# Reading a nanobody interface on an S-Ena endospore appendage

The target is an S-Ena type endospore appendage protein from Cohnella, possibly a single domain of it: MDPGTRSPPVENASQLTEKECCGNFLIQENQTSPQLLWTMSPGLQAELTQVSLFNDTSSSGSIQMTIAGDRSSFVMQIEPGTTGTYTDRNIGSIHVALTGSKPGVAEGKYIVTAFFRLGERKSG

The starting binder is a nanobody of 121 residues: EVQLVESGGGTVQPGGSLRLSCEVSGTNVVVYPYGWDRQAPGKQRELVATISSNGRTNYADSVKGRFAISRDKDKNTVYLEMNNLKPEDTAVYYCDVRYVGVGSTTDEESWGQGTQVTVSS

In silico complex, binder last:
């Protein structure tokens, strides 16, 4: 807490360890189930997780991205040629599916960045 | 559209066991976190158990060690196994799922009609 008069200018980044992964996705024609892009082990918990997903211009439609945590989830749609980004605590999994009833394909890229509290010196 | 249908309730004696089922349609059971709530007559609804999208489970103190939540991806079903049941477990049990969508200003929550569990004294 900064009791000062404005938002704290100092970030707490020096106390957090960043882990990043990225990948591609391909949703194929006739795929009926959401595709898992990323999951966190049940035994791990990040202080903050950010996902960024680019839906390629070649995709036939919007992608529904479902970002699920311990008790709730966030659902967003990402149009071809655009990027959706979401940040939250306790993100446990990320799934994607092509929206609409029309068969098609979708592809793109994603990045997931998770920030963990520095505690490694104590865990021994 | 997510739909939840609870079943498996009934009347049991104290110490007995029941397994509740929650059939999920409109989505995949591993995509969202799911929970079981209960509401006894004259009391507020309370959270009983949750299972997160990545498999982490949590329980209310009153049911730890006696209840177990699980899911079956192939049957698209969430379960609540209840053991060593007590009269205070008597309630209507609800399966729920909770999410916030793009453009929403409030949490969205879906739950079924509930299934009655009665533990006779």
């Amino acid at each position: 807490m900064d009791p000062g008069t404005r938002s704290p200018p100092v970030e707490n980044a020096s106390q957090l360890t960043e882990k990043e992964c990225c990948g591609n996705f391909l949703i194929q024609e006739n795929q009926t189930s959401p595709q898992l892009l990323w999951t966190m082990s049940p035994g791990l918990q990040a202080e903050l997780t950010q996902v960024s997903l680019f839906n390629d211009t070649s995709s036939s439609g919007s992608i529904q991205m479902t970002i699920a945590g311990d008790r709730s989830s966030f659902v967003m749609q990402i149009e071809p040629g655009t990027t959706g980004t979401y940040t939250d605590r306790n993100i446990g999994s990320i799934h994607v599916a092509l929206t609409g009833s029309k068969p098609g394909v979708a592809e793109g890229k994603y990045i997931v960045t998770a920030f963990f509290r520095l505690g490694e010196r104590k865990s021994g | 559209e997510v739909q939840l249908v609870e079943s498996g309730g009934g009347t049991v004696q104290p110490g007995g066991s029941l397994r509740l089922s929650c059939e999920v349609s409109g989505t995949n059971v591993v995509v969202y976190p799911y929970g079981w709530d209960r509401q006894a007559p004259g009391k507020q609804r309370e959270l009983v158990a949750t299972i997160s999208s990545n498999g982490r489970t949590n329980y209310a103190d009153s049911v730890k060690g006696r209840f177990a939540i699980s899911r079956d991806k192939d049957k698209n079903t969430v379960y609540l196994e209840m053991n060593n049941l007590k009269p205070e477990d008597t309630a209507v049990y609800y399966c729920d799922v909770r999410y916030v969508g793009v453009g929403s200003t409030t949490d969205e929550e879906s739950w079924g009609q509930g299934t009655q569990v009665t533990v006779s004294s």

Residues are numbered sequentially along each chain, without an antibody numbering scheme. The site combines target strands bearing T66, S73, V75, S93 and H95 with loops bearing P34, M40, P42, L44 and D70 to S72. All three binding loops of the nanobody, CDR1 to CDR3, reach it.

Nothing here was made or measured in a laboratory; structures and binding effects alike are predictions. Each trial is compared with the parent, the best design up to that point.

## N28W, S53Q and N54T

Binder N28 in CDR1 grazes target S33 and P34. In CDR2, S53 hydrogen-bonds to target S93, while N54 bonds to the backbone of target M40 and rests on G92. What happens when all three change?

Predicted binding is greatly reduced, and the parent stays. No reliable pose emerges, so there are no new contacts to read, and no single substitution can be blamed.

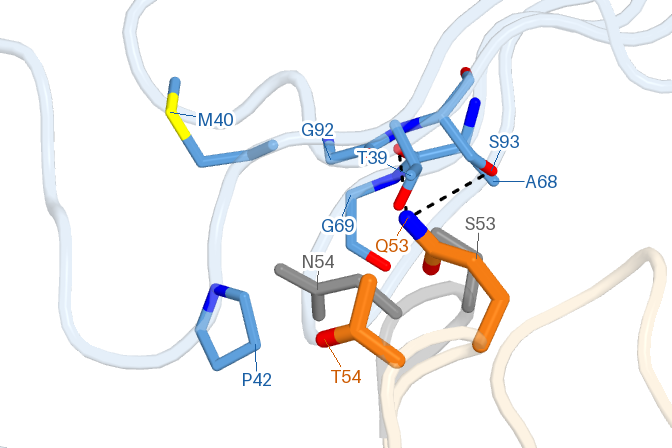
S53Q and N54T near target M40, G92 and S93, with old side chains in gray, new ones in orange and target residues in blue. Here and below, any dashes link polar atoms that lie close in one sampled model; only those that persist from model to model count as bonds in the text.

## P33L

Binder P33 in CDR1 lies against target D70, R71 and S72. What does a leucine do here?

Predicted binding is greatly improved, and P33L joins the parent. L33 packs only against R71, but the pose shifts, and binder V30 replaces V31 against target P34, T66 and H95. Removing proline's backbone constraint probably lets the loop settle differently.

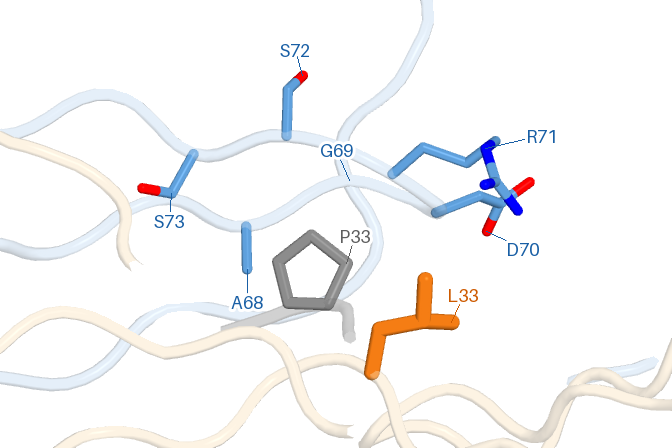
P33L beside target D70, R71 and S72.

## S53D

Binder S53 hydrogen-bonds to target S93. How does aspartate compare?

It is expected to help, and is carried forward. D53 keeps the bond and also packs against S93. A carboxylate is a good acceptor for a serine hydroxyl, which may explain the gain.

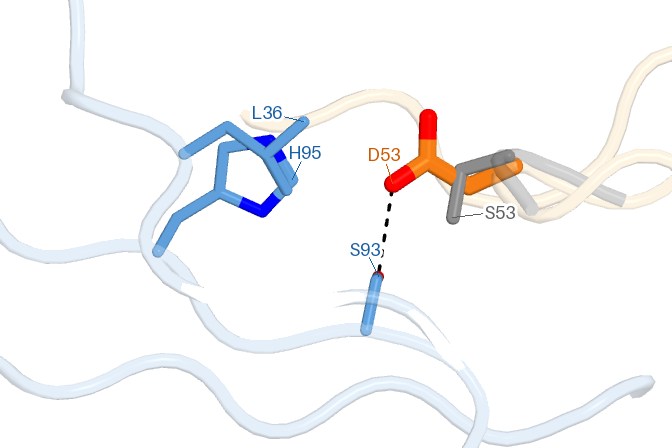
S53D with target L36, S93 and H95.

## Y32F

Binder Y32 in CDR1 now rests against target A68, R71, S72 and S73. Does its hydroxyl matter?

Predicted binding is unchanged, so the parent keeps tyrosine. F32 touches the same residues, suggesting that the ring does the work.

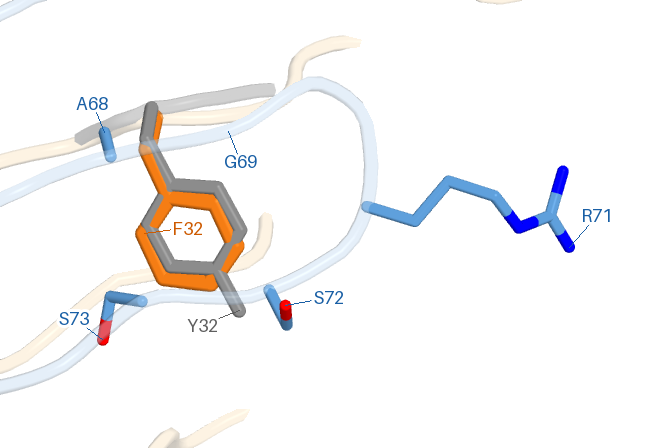
Y32F against target A68, R71, S72 and S73.

## Y32F, S52T and T105N

Binder Y32 lies on that same patch, S52 in CDR2 only brushes target D70, and T105 in CDR3 has no lasting target contact. What do these substitutions do together?

Predicted binding is improved, and all three enter the parent. T52 packs against D70 and N105 against target V75, while F32 loses touch with R71. Elsewhere, binder R98 bonds to the backbone of target R71, and binder D107 settles against S72 and S73. Since Y32F alone was neutral, the gain plausibly involves the other substitutions, but their shares cannot be separated.

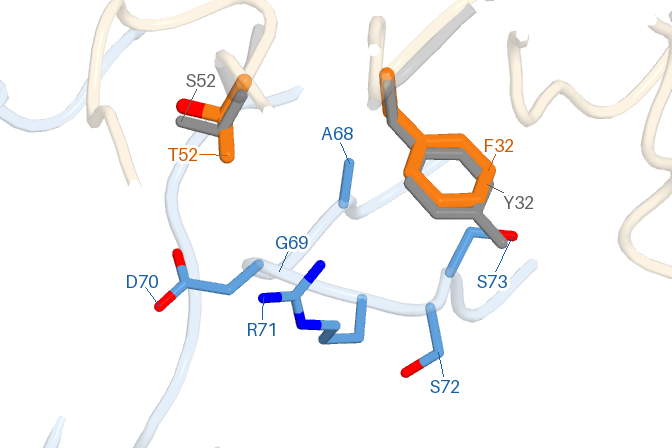
Y32F and S52T along target A68 to S73.

## G101K, S104P and N105T

In CDR3, the backbone of binder G101 bonds to target Q64, S104 skims Q64 and V75, and N105 packs against V75. How does the loop take a lysine, a proline and a return to threonine?

The combination is expected to hurt and is dropped. K101 keeps the Q64 bond, P104 skims Q64 and T105 still meets V75. However, binder R98 loses its bond to R71, and D107 its packing on S72 and S73. Replacing glycine and adding proline may restrict the loop's shape, though no substitution is isolated.

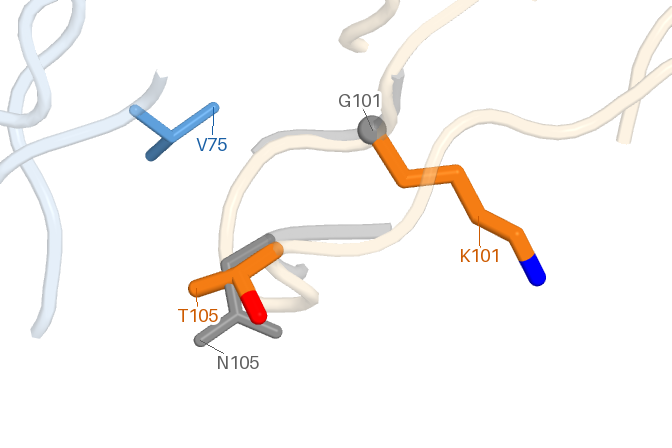
G101K and N105T with target V75.

## N28Y, T50S and N58M

Binder N28 grazes target T32 and P34, while T50 and N58 in CDR2 make no sustained target contact. Does changing these outlying positions register?

Predicted binding stays about level, and none is kept. Y28 packs against T32, M58 just reaches target R71, and S50 stays out of contact. Binder D107 loses its packing on S73. The substitutions may be too peripheral to matter, or their effects may cancel.

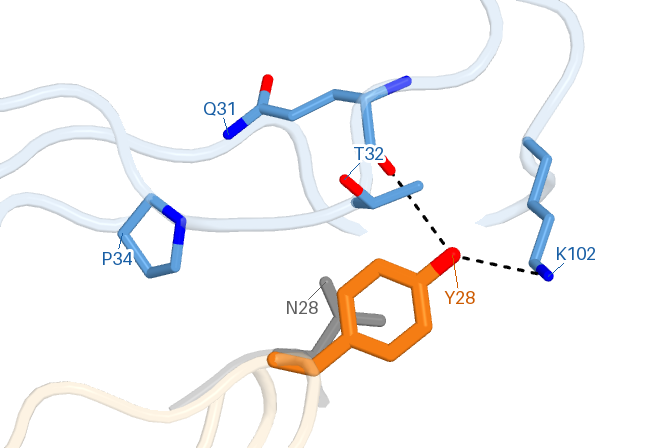
N28Y near target Q31, T32 and P34.

## V100A

Binder V100 in CDR3 packs against target T66 and V75. What follows from shortening it?

Predicted binding is reduced, so valine stays. A100 only brushes T66, S73 and V75. Binder N28 and F32 gain contacts, but R98, N105 and D107 each lose one. Alanine is probably too small to cover this patch and support the surrounding loop.

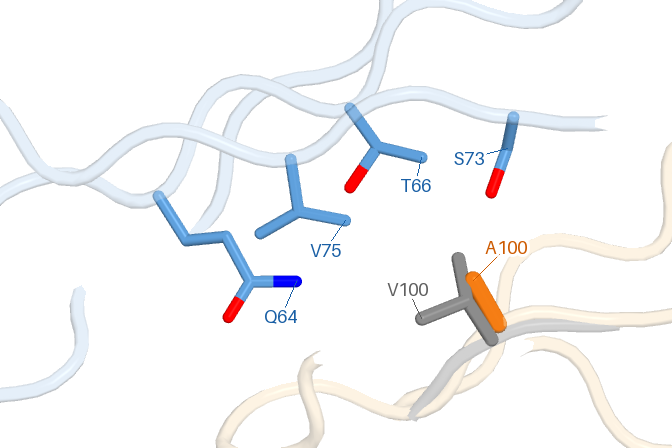
V100A over target T66, S73 and V75.

## L33Y

In the current parent, binder L33 makes only glancing contact with target D70 and R71. Would an aromatic ring change things?

Predicted binding is essentially unchanged, and leucine remains. Y33 merely grazes D70. That such different side chains fare alike supports the idea that the earlier gain came from removing proline.

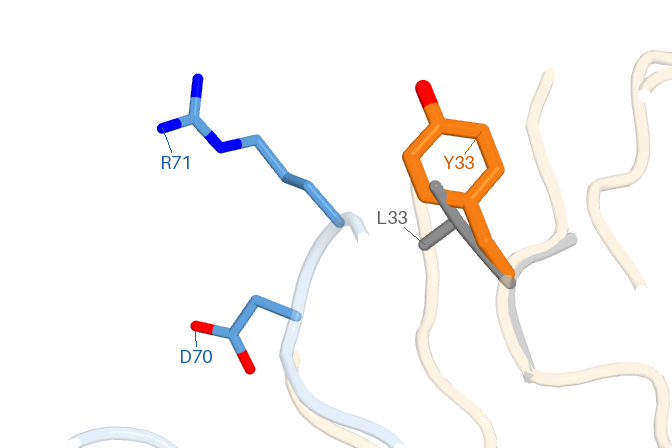
L33Y beside target D70 and R71.

## N28L

Binder N28 sits lightly against target T32 and P34. What does leucine bring?

It makes no clear difference to predicted binding and is not adopted. L28 packs against target Q31, T32 and S33 and forms a backbone bond with T32. Meanwhile binder F32 reaches target R71, R98 sits close to that like-charged residue, and D107 loses its packing. Added contacts need not add up to a better design.

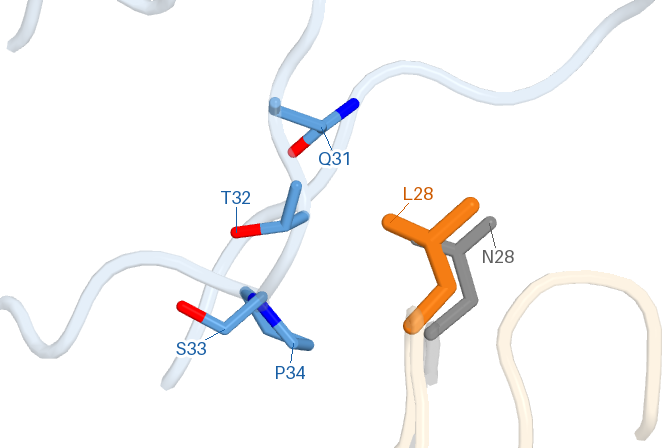
N28L along target Q31 to P34.

## D107Y

Binder D107 in CDR3 packs against target S72 and S73, and bonds to both the side chain and backbone of S73. What if tyrosine takes its place?

Predicted binding holds about steady, and the parent is retained. Y107 packs against S72 without those bonds. Binder L33 and R56 gain packing on target R71 and P42, while V100 and N105 lose theirs on V75. The aspartate's bonds appear replaceable, perhaps because an exposed polar group bonds about as well to water.

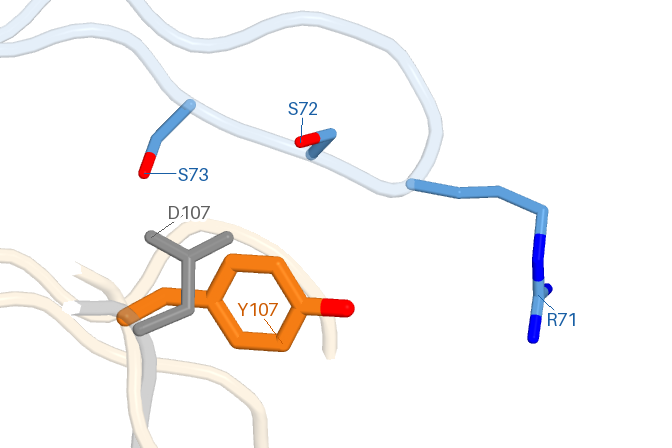
D107Y near target R71, S72 and S73.

## V100L

Binder V100, again, rests on target T66 and V75. How does a longer hydrophobic side chain fare?

Leucine is expected to hurt, and is set aside. L100 touches both residues, but binder R98 loses its bond to R71 and N105 leaves V75. With alanine also unfavorable, valine's compact, branched shape seems to fit best among those tried.

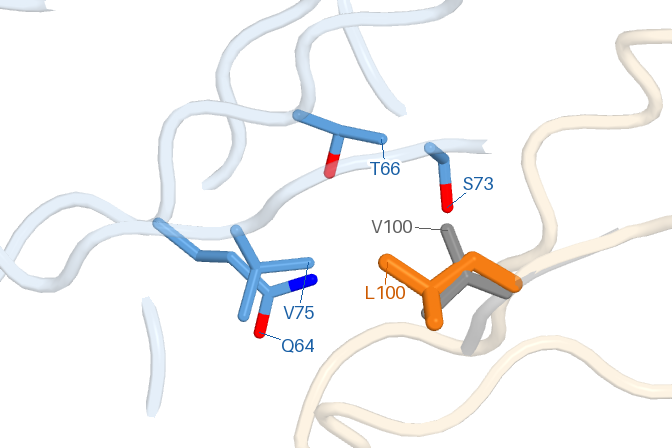
V100L over target Q64, T66 and V75.

## R98K

Binder R98 in CDR3 hydrogen-bonds to the backbone of target R71. Can lysine stand in?

Predicted binding is little changed, and arginine stays. K98 only brushes R71, and binder D107 loses its packing on S72 and S73. These contacts also vanished in unfavorable trials, but this result suggests their loss alone does not explain those outcomes.

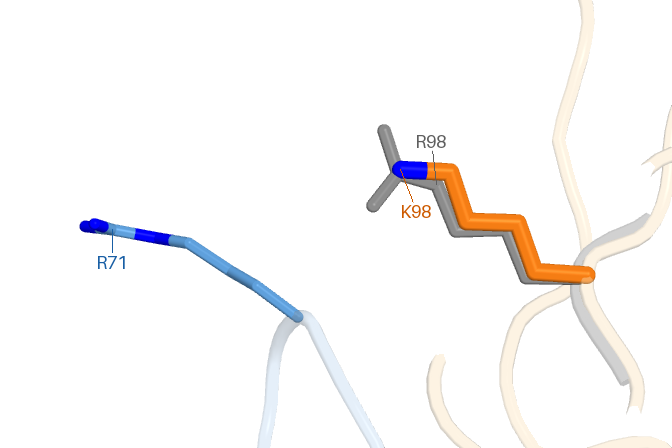
R98K beside target R71.

## F32K

Binder F32 packs against target A68, S72 and S73. What happens when a flexible, charged chain replaces the ring?

Predicted binding is sharply reduced, so phenylalanine stays. K32 keeps S72 and S73 but loses A68. Binder T52, R98 and V100 also lose contacts with target D70, R71 and V75, respectively. Lysine probably cannot supply the broad surface that tyrosine and phenylalanine share, and its charge may be unwelcome near R71.

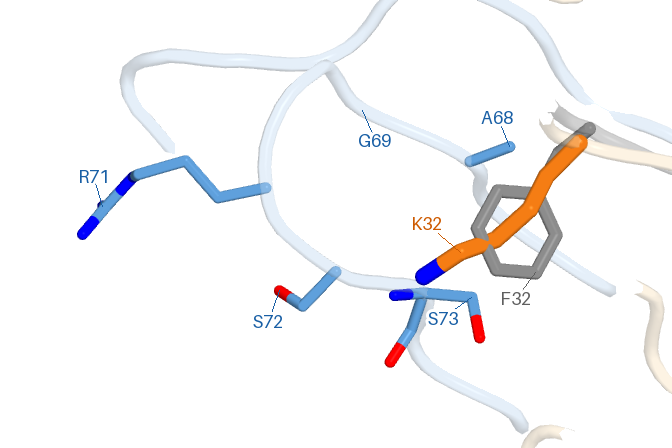
F32K against target A68, R71, S72 and S73.

## N54D

Binder N54 packs against target T39 and G92 and bonds to the backbone of M40. How does an acid of nearly the same shape compare?

Predicted binding is reduced, and asparagine is retained. D54 touches only G92. Binder D53 gains packing on S93, but R56 loses its bonds to the backbone of target P42 and L44. The likely cause is that asparagine can donate a hydrogen bond to a backbone carbonyl, whereas aspartate cannot.

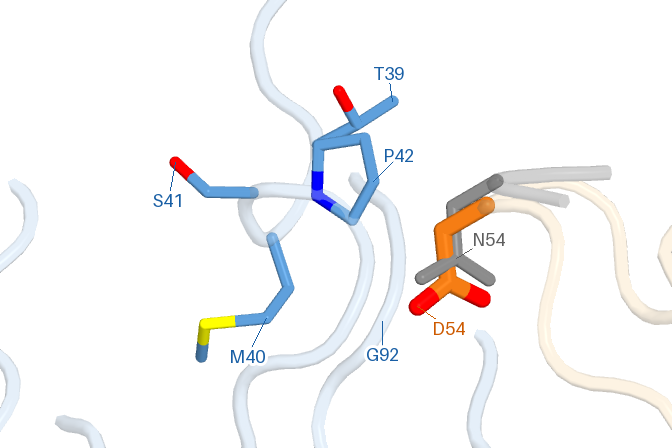
N54D near target T39, M40, P42 and G92.

## N28S

Binder N28 remains in light contact with target T32 and P34. What about a smaller polar residue?

Predicted binding is about the same, and the parent stands. S28 grazes the same residues, consistent with a tolerant position at the rim.

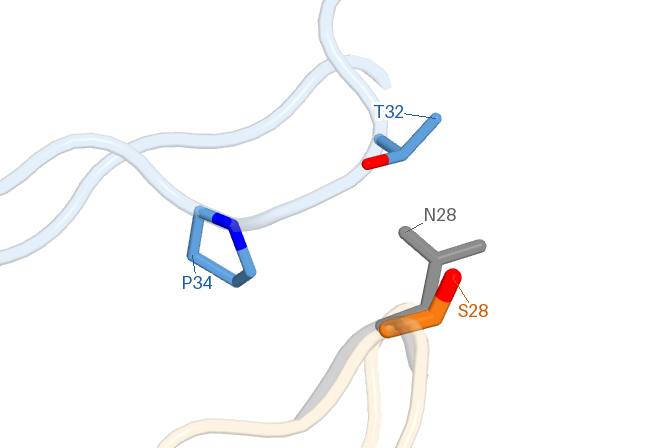
N28S near target T32 and P34.

## The resulting design

The best design carries Y32F, P33L, S52T, S53D and T105N. Its modelled interface is confident, and its predicted binding is greatly improved over the start.

Its sequence is: EVQLVESGGGTVQPGGSLRLSCEVSGTNVVVFLYGWDRQAPGKQRELVATITDNGRTNYADSVKGRFAISRDKDKNTVYLEMNNLKPEDTAVYYCDVRYVGVGSNTDEESWGQGTQVTVSS

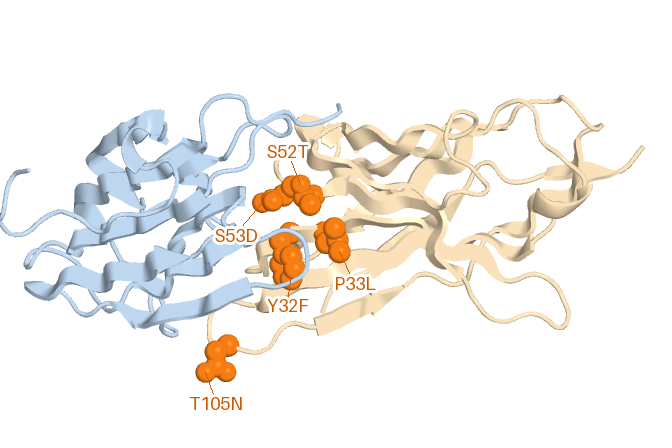
The whole final complex, with the target in pale blue, the binder in pale orange and side chains that differ from the start as orange spheres.

## What this target wants from a binder

The predictions favor an aromatic ring at binder position 32, against target A68, S72 and S73, followed by leucine or tyrosine rather than proline at 33. At binder position 100 they favor valine, sized to target T66 and V75. In CDR2 they favor aspartate at 53, accepting a bond from target S93, and asparagine at 54, donating one to the M40 backbone.

Binder T52 and N105 belong to a favorable combination, without individual credit. Other modelled contacts were never tested by substitution: binder V30 on target P34, T66 and H95; binder V102 on target A97 and T99; and binder R56, which bonds to the P42 and L44 backbone and forms a salt bridge with target D70.

Binder position 28 tolerates leucine or serine, 98 lysine and 107 tyrosine, all without predicted gain. The predictions argue against lysine at 32, aspartate at 54, and alanine or leucine at 100, as well as the combinations N28W/S53Q/N54T and G101K/S104P/N105T.